The target was Gene 42 protein, a small chain of helices and strands, and the binder was a nanobody (VHH). The site combined a helical face, part acidic and part hydrophobic, with the edge of a neighbouring strand.

Target sequence: MPQAKVVLPAPNGLDEELMGLAIYKLNELGTLEGNEIGVYTAERPDNVPEDCPDNMVFLEFRASVIPYLGRR

Starting nanobody: DVQLVESGGGLVQPGGSLRLSCAASGDVSRINILGWYRQAPGKQRELVATIRRSGTTNYADSVKGRFTISRDNAKNTVYLQMNSLRPEDTAVYYCNATIFLSPTRARFYWGQGTLVTVSS

The predicted pose of the binder on its target:
């Protein structure tokens, strides 16, 4: 099942501001087909700015890009 | 469960204005983020604007300065004021609600859509 994925720095964990940004970025990747967004702890990406703290927590946001069982 | 009902769409000339409304019902106390999306014929659905419970907003670059999202928490209603409308704003506009189900899951709810046509 293909999923759109976005990894974002989460200095305060998951909050409404971060979820709002994740939704914005997921929508840049394609049409969301499902009803849910999953949130996971992610590894630090290789391409972060050098001024990003070494102890920064990253979260990965995943959303389905095809219907969840709804191809009817 | 949350139900969303949009209204306020219609035909308007370029440069005109419209105000869309979306009334939420059901389990509305759990709604974290309300928003508007649109889908033009032959195009992918795209985000237009979001608003948090706190009133904090985000806008797509294509609508900044022309559209304003607002919410009335007492009425559980979100609005989209659309000014300086252009033909490229023609689309079906969908209301969306996002609920945090848990620290690892959020869920979307969608309305049925309301058509906005900007044409001379």
């Amino acid at each position: 099942m293909p999923q759109a994925k976005v990894v974002l720095p989460a200095p305060n964990g998951l909050d409404e501001e971060l979820m709002g940004l994740a939704i914005y970025k997921l929508n840049e990747l394609g049409t969301l087909e499902g009803n849910e967004i999953g949130v996971y702890t992610a590894e630090r990406p290789d391409n972060v700015p050098e001024d990003c703290p070494d102890n920064m927590v990253f979260l990965e946001f995943r959303a389905s890009v095809i219907p969840y069982l709804g191809r009817r | 469960d949350v139900q969303l009902v949009e209204s306020g769409g219609g035909l308007v000339q370029p440069g005109g204005s419209l105000r869309l409304s979306c009334a939420a019902s059901g389990d509305v106390s759990r709604i974290n983020i309300l928003g508007w999306y649109r889908q033009a014929p032959g195009k992918q659905r795209e985000l237009v604007a979001t608003i948090r419970r706190s009133g904090t907003t985000n806008y797509a670059d294509s609508v900044k300065g022309r559209f304003t999202i607002s919410r009335d928490n007492a009425k559980n209603t979100v609005y989209l004021q659309m000014n300086s409308l252009r033909p490229e704003d023609t689309a079906v506009y969908y209301c969306n609600a996002t609920i945090f189900l848990s620290p690892t899951r959020a869920r979307f709810y969608w309305g049925q859509g309301t058509l906005v046509t900007v044409s001379s």

All structures and binding outcomes described here were computed, not measured. Residues are numbered sequentially along each chain, not by an antibody scheme.

In the starting model, CDR1 and CDR2 met the target helix around Glu16, Glu17 and Met19, while the framework covered target Tyr24 and Asn27. CDR3 paired its backbone with target Asn35, Ile37 and Val39. A script chose each step's replacements and applied them to the template, meaning the best nanobody up to that point.

## Step 1: p.Arg107Asn

Arg107 in CDR3 lay against target Asn35 and Glu36 and formed a salt bridge with the latter. With asparagine there, predicted affinity was lower, and the template was kept. The variant could not be placed reliably on the target, but loss of the charge pair is a plausible cause.

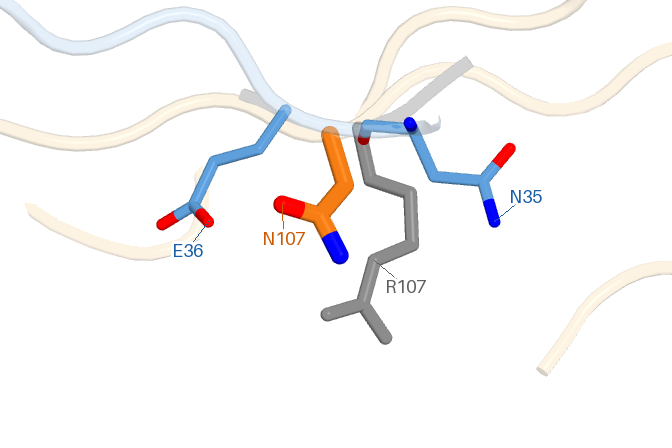
The p.Arg107Asn replacement, with the old side chain in gray, the new one in orange, and target Asn35 and Glu36 in blue. In every panel, a dashed line is a polar contact in that particular model; only those that persist from model to model count as bonds in the text.

## Step 2: p.Phe100Tyr

The ring of CDR3 Phe100 rested on target Asp15, Glu16 and Met19, at the start of the helix. Adding a hydroxyl was strongly disfavored by the calculation. No dependable binding geometry emerged; perhaps the extra polar group had no room, or lost its water without finding a partner.

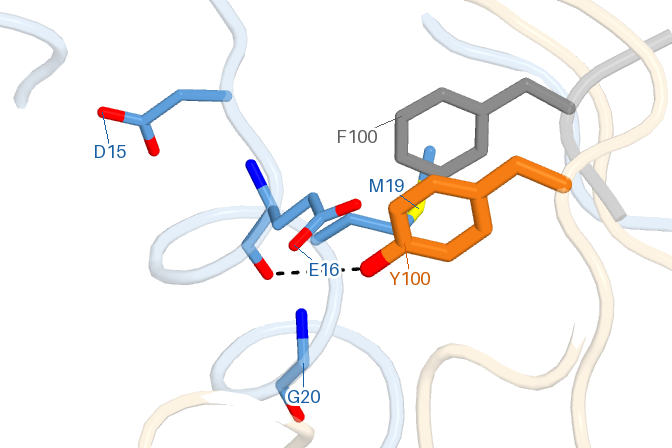
The p.Phe100Tyr replacement beside target Asp15, Glu16, Met19 and Gly20.

## Step 3: p.Phe100Thr + p.Leu101Lys

This step exchanged the same ring for threonine, and put lysine in place of binder Leu101, which only grazed target Glu36. The pair was predicted to destabilize the complex and was dropped. The new contacts were uncertain. Less hydrophobic cover for target Met19 could explain the result, although the two effects cannot be separated.

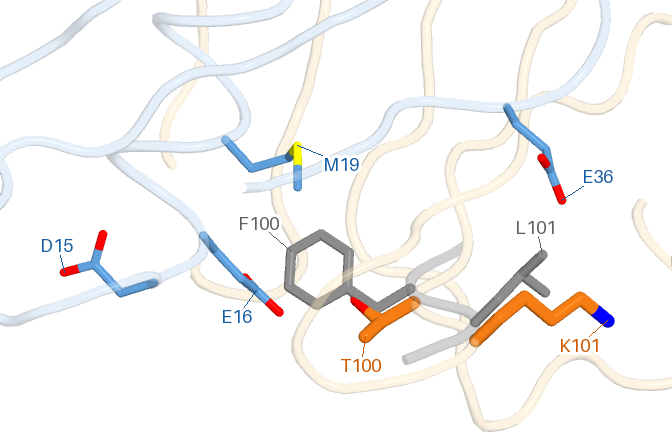
The p.Phe100Thr + p.Leu101Lys pair with target Asp15, Glu16, Met19 and Glu36.

## Step 4: p.Ile33Thr

Ile33 in CDR1 made a hydrophobic contact with target Met19. Threonine gave much lower predicted affinity, and the model settled on no trustworthy arrangement. Since threonine keeps the beta branch but is smaller and polar, branching alone seemed insufficient here.

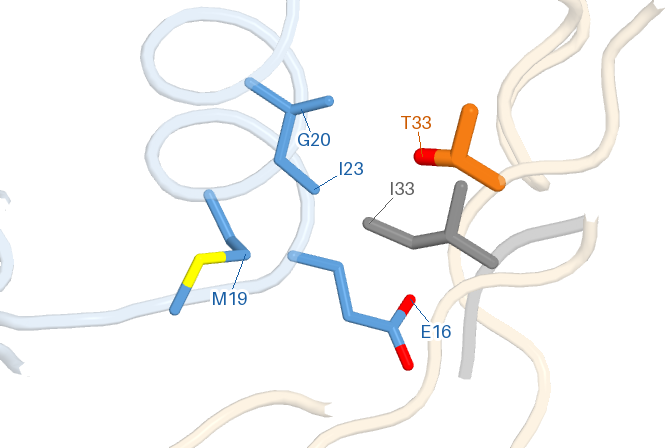
The p.Ile33Thr replacement near target Glu16, Met19, Gly20 and Ile23.

## Step 5: p.Phe108Leu

Phe108 in CDR3 touched target Ile23, Leu32, Asn35 and Ile37, and shared a backbone hydrogen bond with Asn35. Leucine was strongly favored by the calculation, and this variant became the template.

Leu108 retained only the packing and backbone bond with target Asn35, while framework Trp110 gained a hydrogen bond to that same residue. The smaller side chain may have let the end of CDR3 settle more comfortably. A ring that touches many neighbours does not necessarily fit well among them.

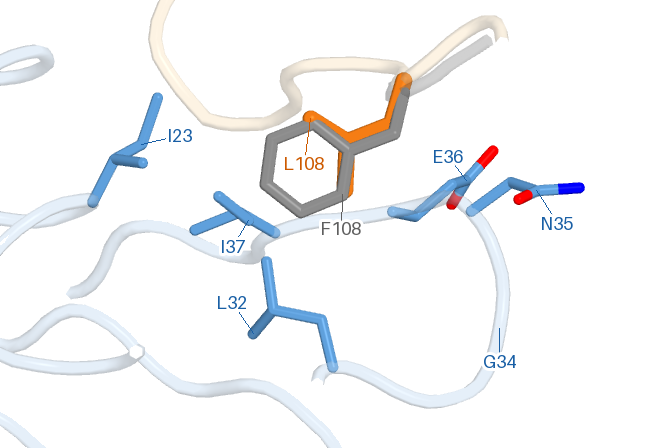
The p.Phe108Leu replacement among target Ile23, Leu32, Asn35 and Ile37.

## Step 6: p.Asn58Ile

Asn58 in CDR2 sat against Tyr24 of the target helix. Predicted affinity was higher with isoleucine, which was carried forward.

Ile58 met the same tyrosine, and a nonpolar side chain probably suited the aromatic surface better than an amide did. Meanwhile, binder Arg52 lost its hydrogen bonds to the backbone of target Glu16 and Glu17, along with its contact with Gly20, apparently at a tolerable cost.

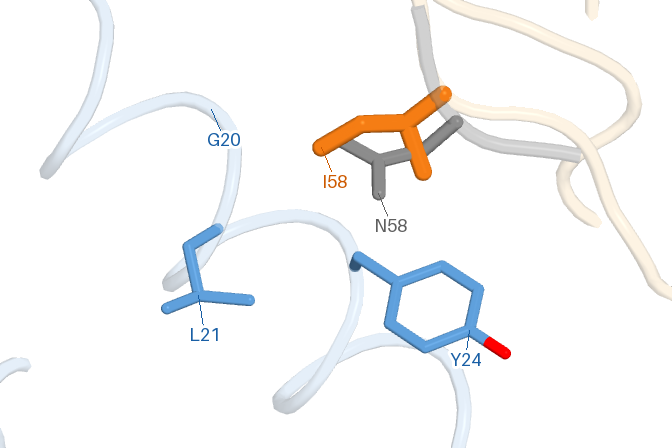
The p.Asn58Ile replacement with target Gly20, Leu21 and Tyr24.

## Step 7: p.Tyr59Lys

The next CDR2 residue, Tyr59, only brushed target Tyr24. Lysine left predicted affinity about the same and was not adopted. It stayed just as peripheral, which probably explains the tolerance. A new hydrogen bond from framework Gln44 to the backbone of target Pro67 brought no evident benefit.

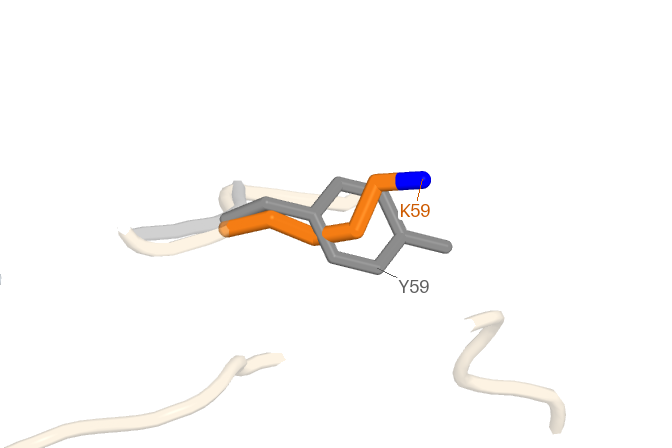
The p.Tyr59Lys replacement, with no target residue near enough to be drawn.

## Step 8: p.Phe100Leu

In this template, binder Phe100 contacted target Leu14, Asp15, Glu16 and Met19. The calculation was essentially indifferent to leucine, so phenylalanine stayed. Leu100 kept all those partners except Glu16, suggesting that hydrophobic bulk mattered more than aromaticity.

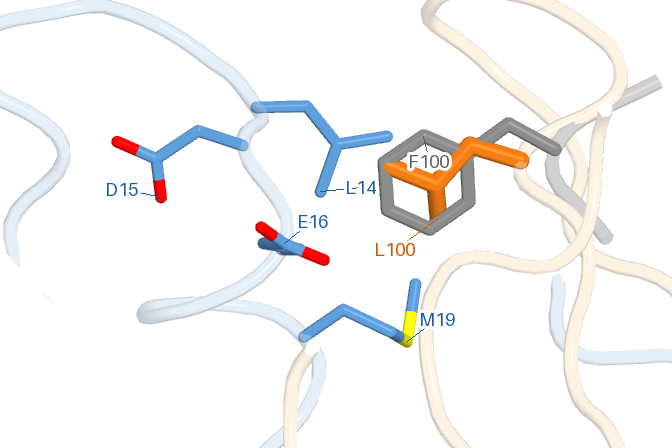
The p.Phe100Leu replacement beside target Leu14, Asp15, Glu16 and Met19.

## Step 9: p.Ile33Ser

Serine took the place of binder Ile33, which leaned on target Met19. This was predicted to destabilize the complex severely. There was no reliable structure to inspect, but a short polar side chain would be a poor partner for a hydrophobic methionine.

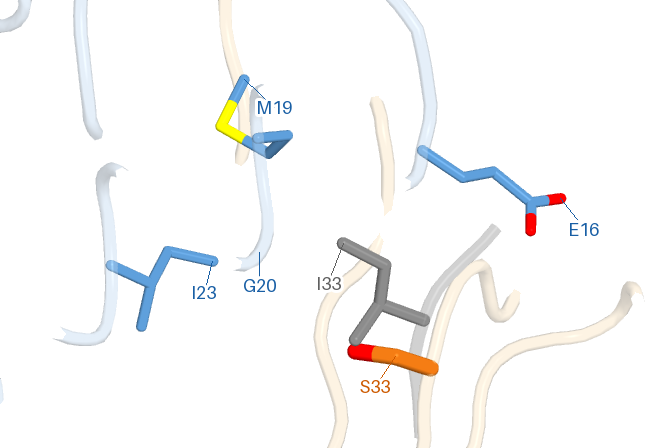
Target Glu16, Met19, Gly20 and Ile23 around the p.Ile33Ser replacement.

## Step 10: p.Ser29Asp + p.Arg52Phe

Ser29 in CDR1 had no persistent contact with the target, whereas Arg52 in CDR2 lay across target Glu16 and Glu17. Together, the replacements gave far lower predicted affinity, and neither was kept.

Asp29 likewise found no lasting partner, and Phe52 still touched both glutamates, but the nanobody shifted. Its framework lost hydrogen bonds from Tyr37 to target Asn27 and from Gln44 to target Thr31 and Ile66, while other contacts formed. Removing a positive charge and adding a negative one may have been costly against an acidic site, as may the rigid ring. Neither replacement can be blamed individually.

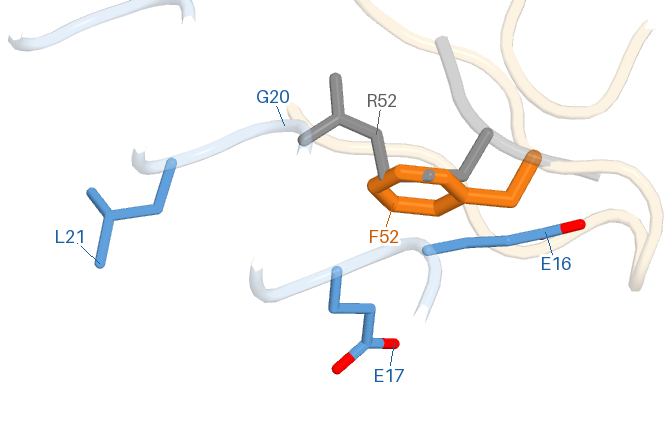
The p.Arg52Phe replacement with target Glu16, Glu17, Gly20 and Leu21.

## Step 11: p.Ile33Phe

Here an aromatic ring replaced binder Ile33 next to target Met19. The calculation strongly disfavored it and left the binding orientation unresolved. Hydrophobicity by itself thus appeared inadequate, and the ring was probably too large or the wrong shape for the space against the helix.

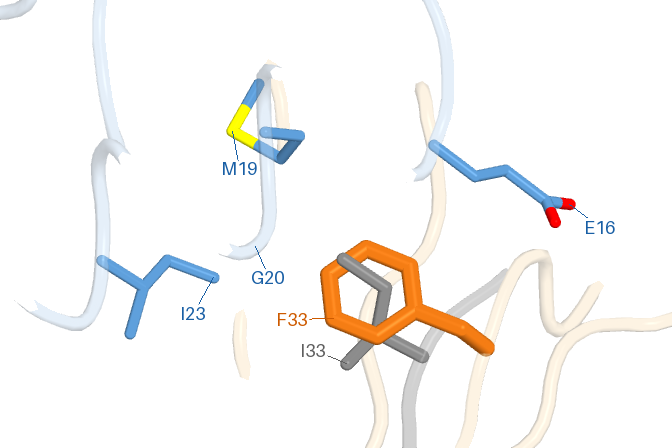
The p.Ile33Phe replacement beside target Glu16, Met19, Gly20 and Ile23.

## Step 12: p.Arg53Lys

Arg53 in CDR2 engaged target Glu16 through packing, a salt bridge and a hydrogen bond from its own backbone. Predicted affinity was much lower with lysine, so arginine remained.

Only the backbone bond survived, and binder Trp110 also lost its hydrogen bond to target Asn35. Lysine preserves the charge, so the reach and flat shape of the guanidinium group may have been what mattered.

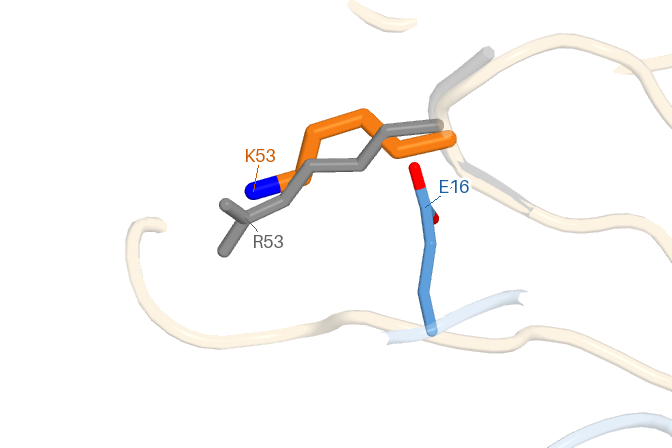
The p.Arg53Lys replacement and target Glu16.

## Step 13: p.Thr104Gln

Thr104 in CDR3 was hydrogen-bonded to target Val39, backbone to backbone. Glutamine made no appreciable difference to predicted affinity, and the template stood. The bond persisted, as is reasonable for an interaction that uses no side-chain atoms.

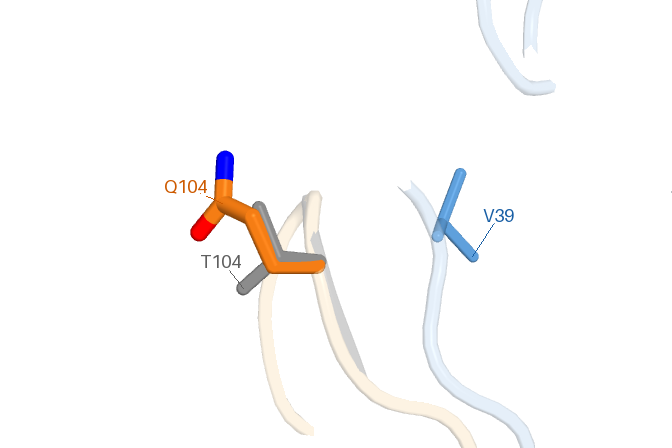
The p.Thr104Gln replacement next to target Val39.

## Step 14: p.Arg52Thr + p.Phe100Ile

Binder Arg52 rested on target Glu16 and Glu17, and binder Phe100 on target Leu14, Asp15, Glu16 and Met19. The double replacement was predicted to stabilize the complex and became the template.

Thr52 stayed against Glu16 and formed a hydrogen bond to Glu17. Ile100 kept Leu14, Glu16 and Met19, while binder Arg53 ceased to pack against Glu16. A short hydrogen-bond donor may suit the acidic patch, and a branched aliphatic group the hydrophobic one, but this step did not show how the gain was shared.

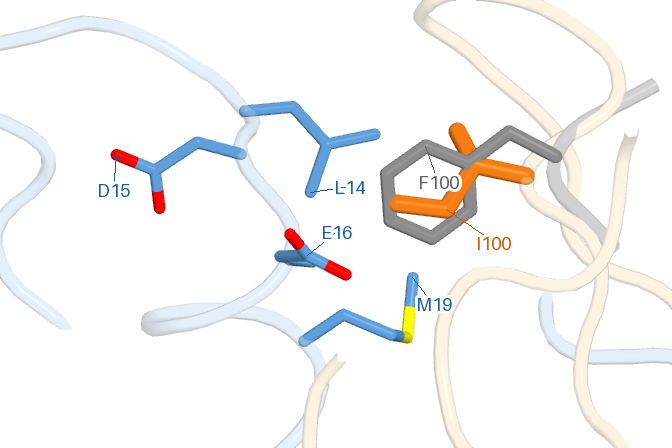
The p.Phe100Ile replacement with target Leu14, Asp15, Glu16 and Met19.

## Step 15: p.Ile100Val

Binder Ile100, which spanned target Leu14, Glu16 and Met19, was shortened by one carbon. Predicted affinity was lower, and isoleucine was retained. Val100 reached only Met19, so this position seemed to need enough length to cover the start of the helix and the loop before it.

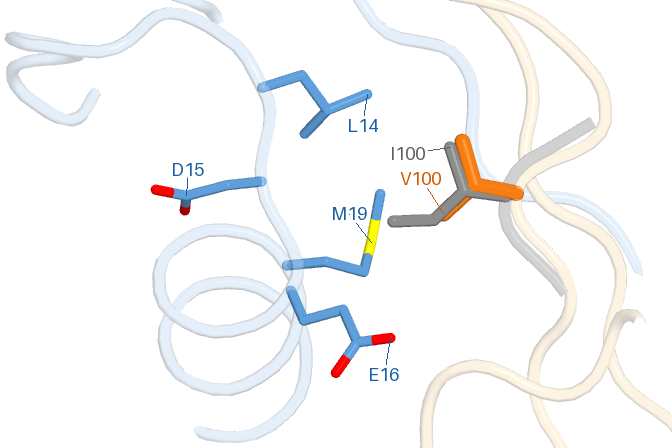
Target Leu14, Asp15, Glu16 and Met19 around the p.Ile100Val replacement.

## Step 16: p.Ala106Ser

Ala106 in CDR3 touched target Met19 and paired its backbone with target Ile37. Serine was disfavored by the calculation. Both interactions remained, and binder Gln44 gained a hydrogen bond to the backbone of target Pro67, so the contacts do not explain the result. One possibility is the cost of burying a hydroxyl beside the methionine.

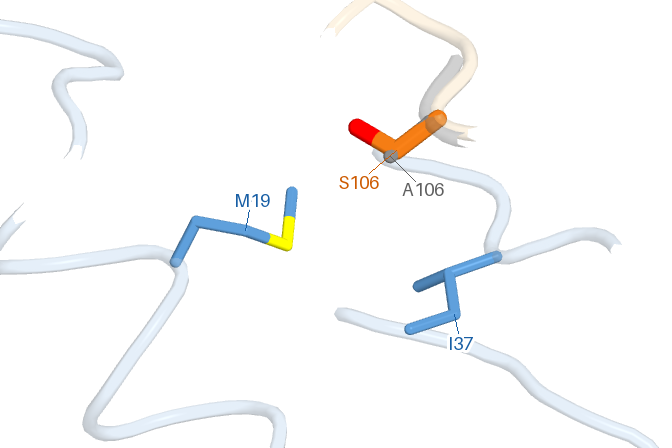
The p.Ala106Ser replacement with target Met19 and Ile37.

## Step 17: p.Thr52Ser

Binder Thr52 lay against target Glu16 and hydrogen-bonded to Glu17. With serine, the predicted stability of the complex was about unchanged, and threonine stayed. Ser52 made the same contacts, suggesting that the shared hydroxyl was useful and the methyl group dispensable.

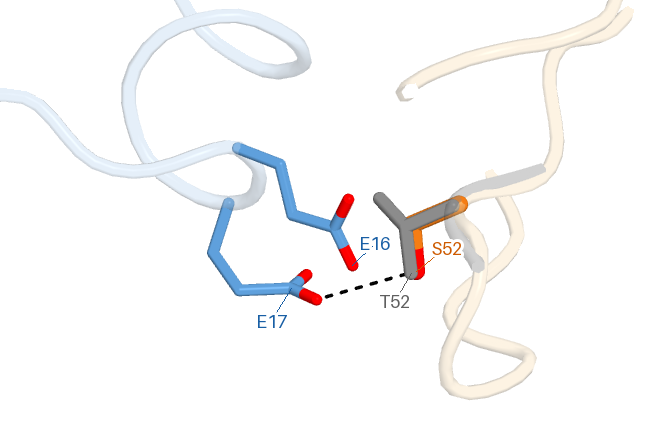
The p.Thr52Ser replacement beside target Glu16 and Glu17.

## Step 18: p.Ile33Gly

This replacement removed the side chain with which binder Ile33 met target Met19. Predicted affinity was far lower. Gly33 made no consistent contact, and added packing between binder Thr52 and target Glu17 did not compensate. A gap beside the methionine, perhaps with a looser CDR1 backbone, is the likely reason.

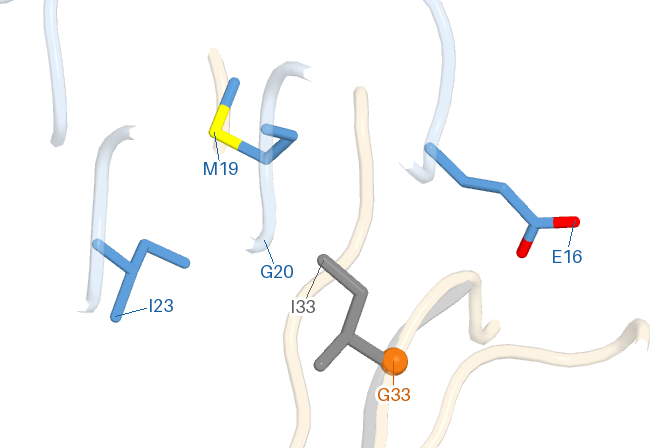
The p.Ile33Gly replacement near target Glu16, Met19, Gly20 and Ile23.

## Step 19: p.Ile58Trp

Ile58 in CDR2 had target Tyr24 as its partner. Tryptophan was neither favored nor disfavored by the calculation, leaving the template as it was.

The indole spread over target Glu17, Gly20, Leu21 and Tyr24, and binder Gln44 gained a hydrogen bond to the backbone of target Pro67. Covering the tyrosine with a hydrophobic group may already have supplied most of what this position could offer.

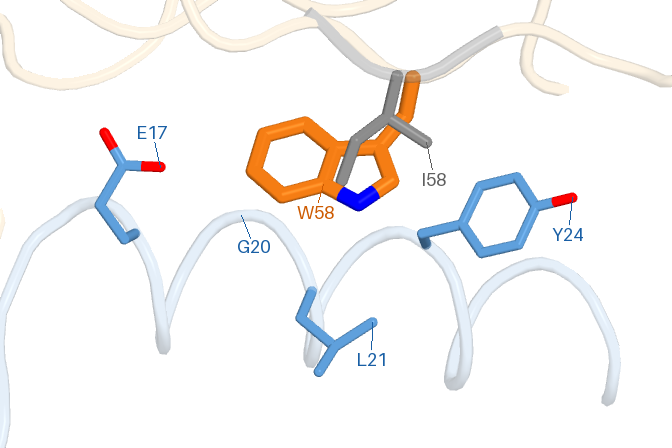
The p.Ile58Trp replacement with target Glu17, Gly20, Leu21 and Tyr24.

## The resulting nanobody

The best design was the template from step 14, carrying p.Arg52Thr + p.Asn58Ile + p.Phe100Ile + p.Phe108Leu. Its predicted affinity was much higher than that of the starting nanobody, and its interface was modelled with confidence.

Final sequence: DVQLVESGGGLVQPGGSLRLSCAASGDVSRINILGWYRQAPGKQRELVATITRSGTTIYADSVKGRFTISRDNAKNTVYLQMNSLRPEDTAVYYCNATIILSPTRARLYWGQGTLVTVSS

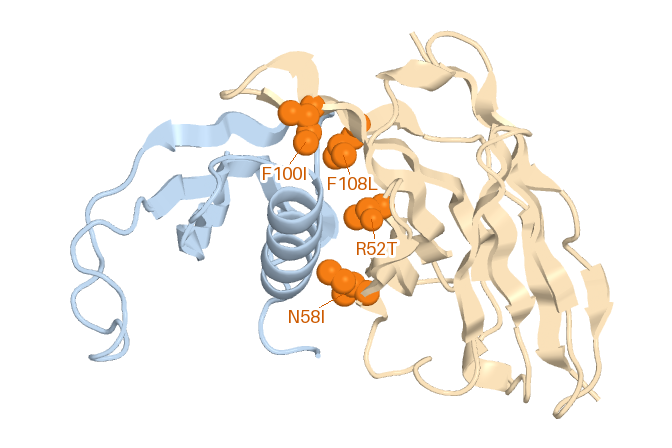
The whole final complex, with the target in pale blue, the binder in pale orange, and side chains that differ from the start as orange spheres.

## What the target asks of a binder

The predictions favored closely fitted nonpolar side chains around target Met19. Binder position 33 needed isoleucine, with smaller, polar and aromatic alternatives all strongly disfavored, and position 106 preferred alanine to serine. Position 100 accepted phenylalanine, leucine or isoleucine. Elsewhere on the binder, leucine was much preferred to phenylalanine at 108, and a hydrophobic residue at 58 suited target Tyr24, with no advantage from extra bulk.

For the acidic patches, the calculation favored binder Arg107 opposite target Glu36, Arg53 near target Glu16, and a small hydroxyl residue at 52 beside target Glu17, though the last was tested only alongside Ile100. Backbone pairing by CDR3 and framework contacts with target Asn27 and Thr31 completed the modelled interface. Binder positions 59 and 104 tolerated the replacements tried.

On these predictions, the changes to avoid in the binder are altering Ile33, bringing hydroxyls to positions 100 or 106, shortening 100 to valine, combining Asp29 with Phe52, and giving up Arg107 or Arg53, the latter even for lysine.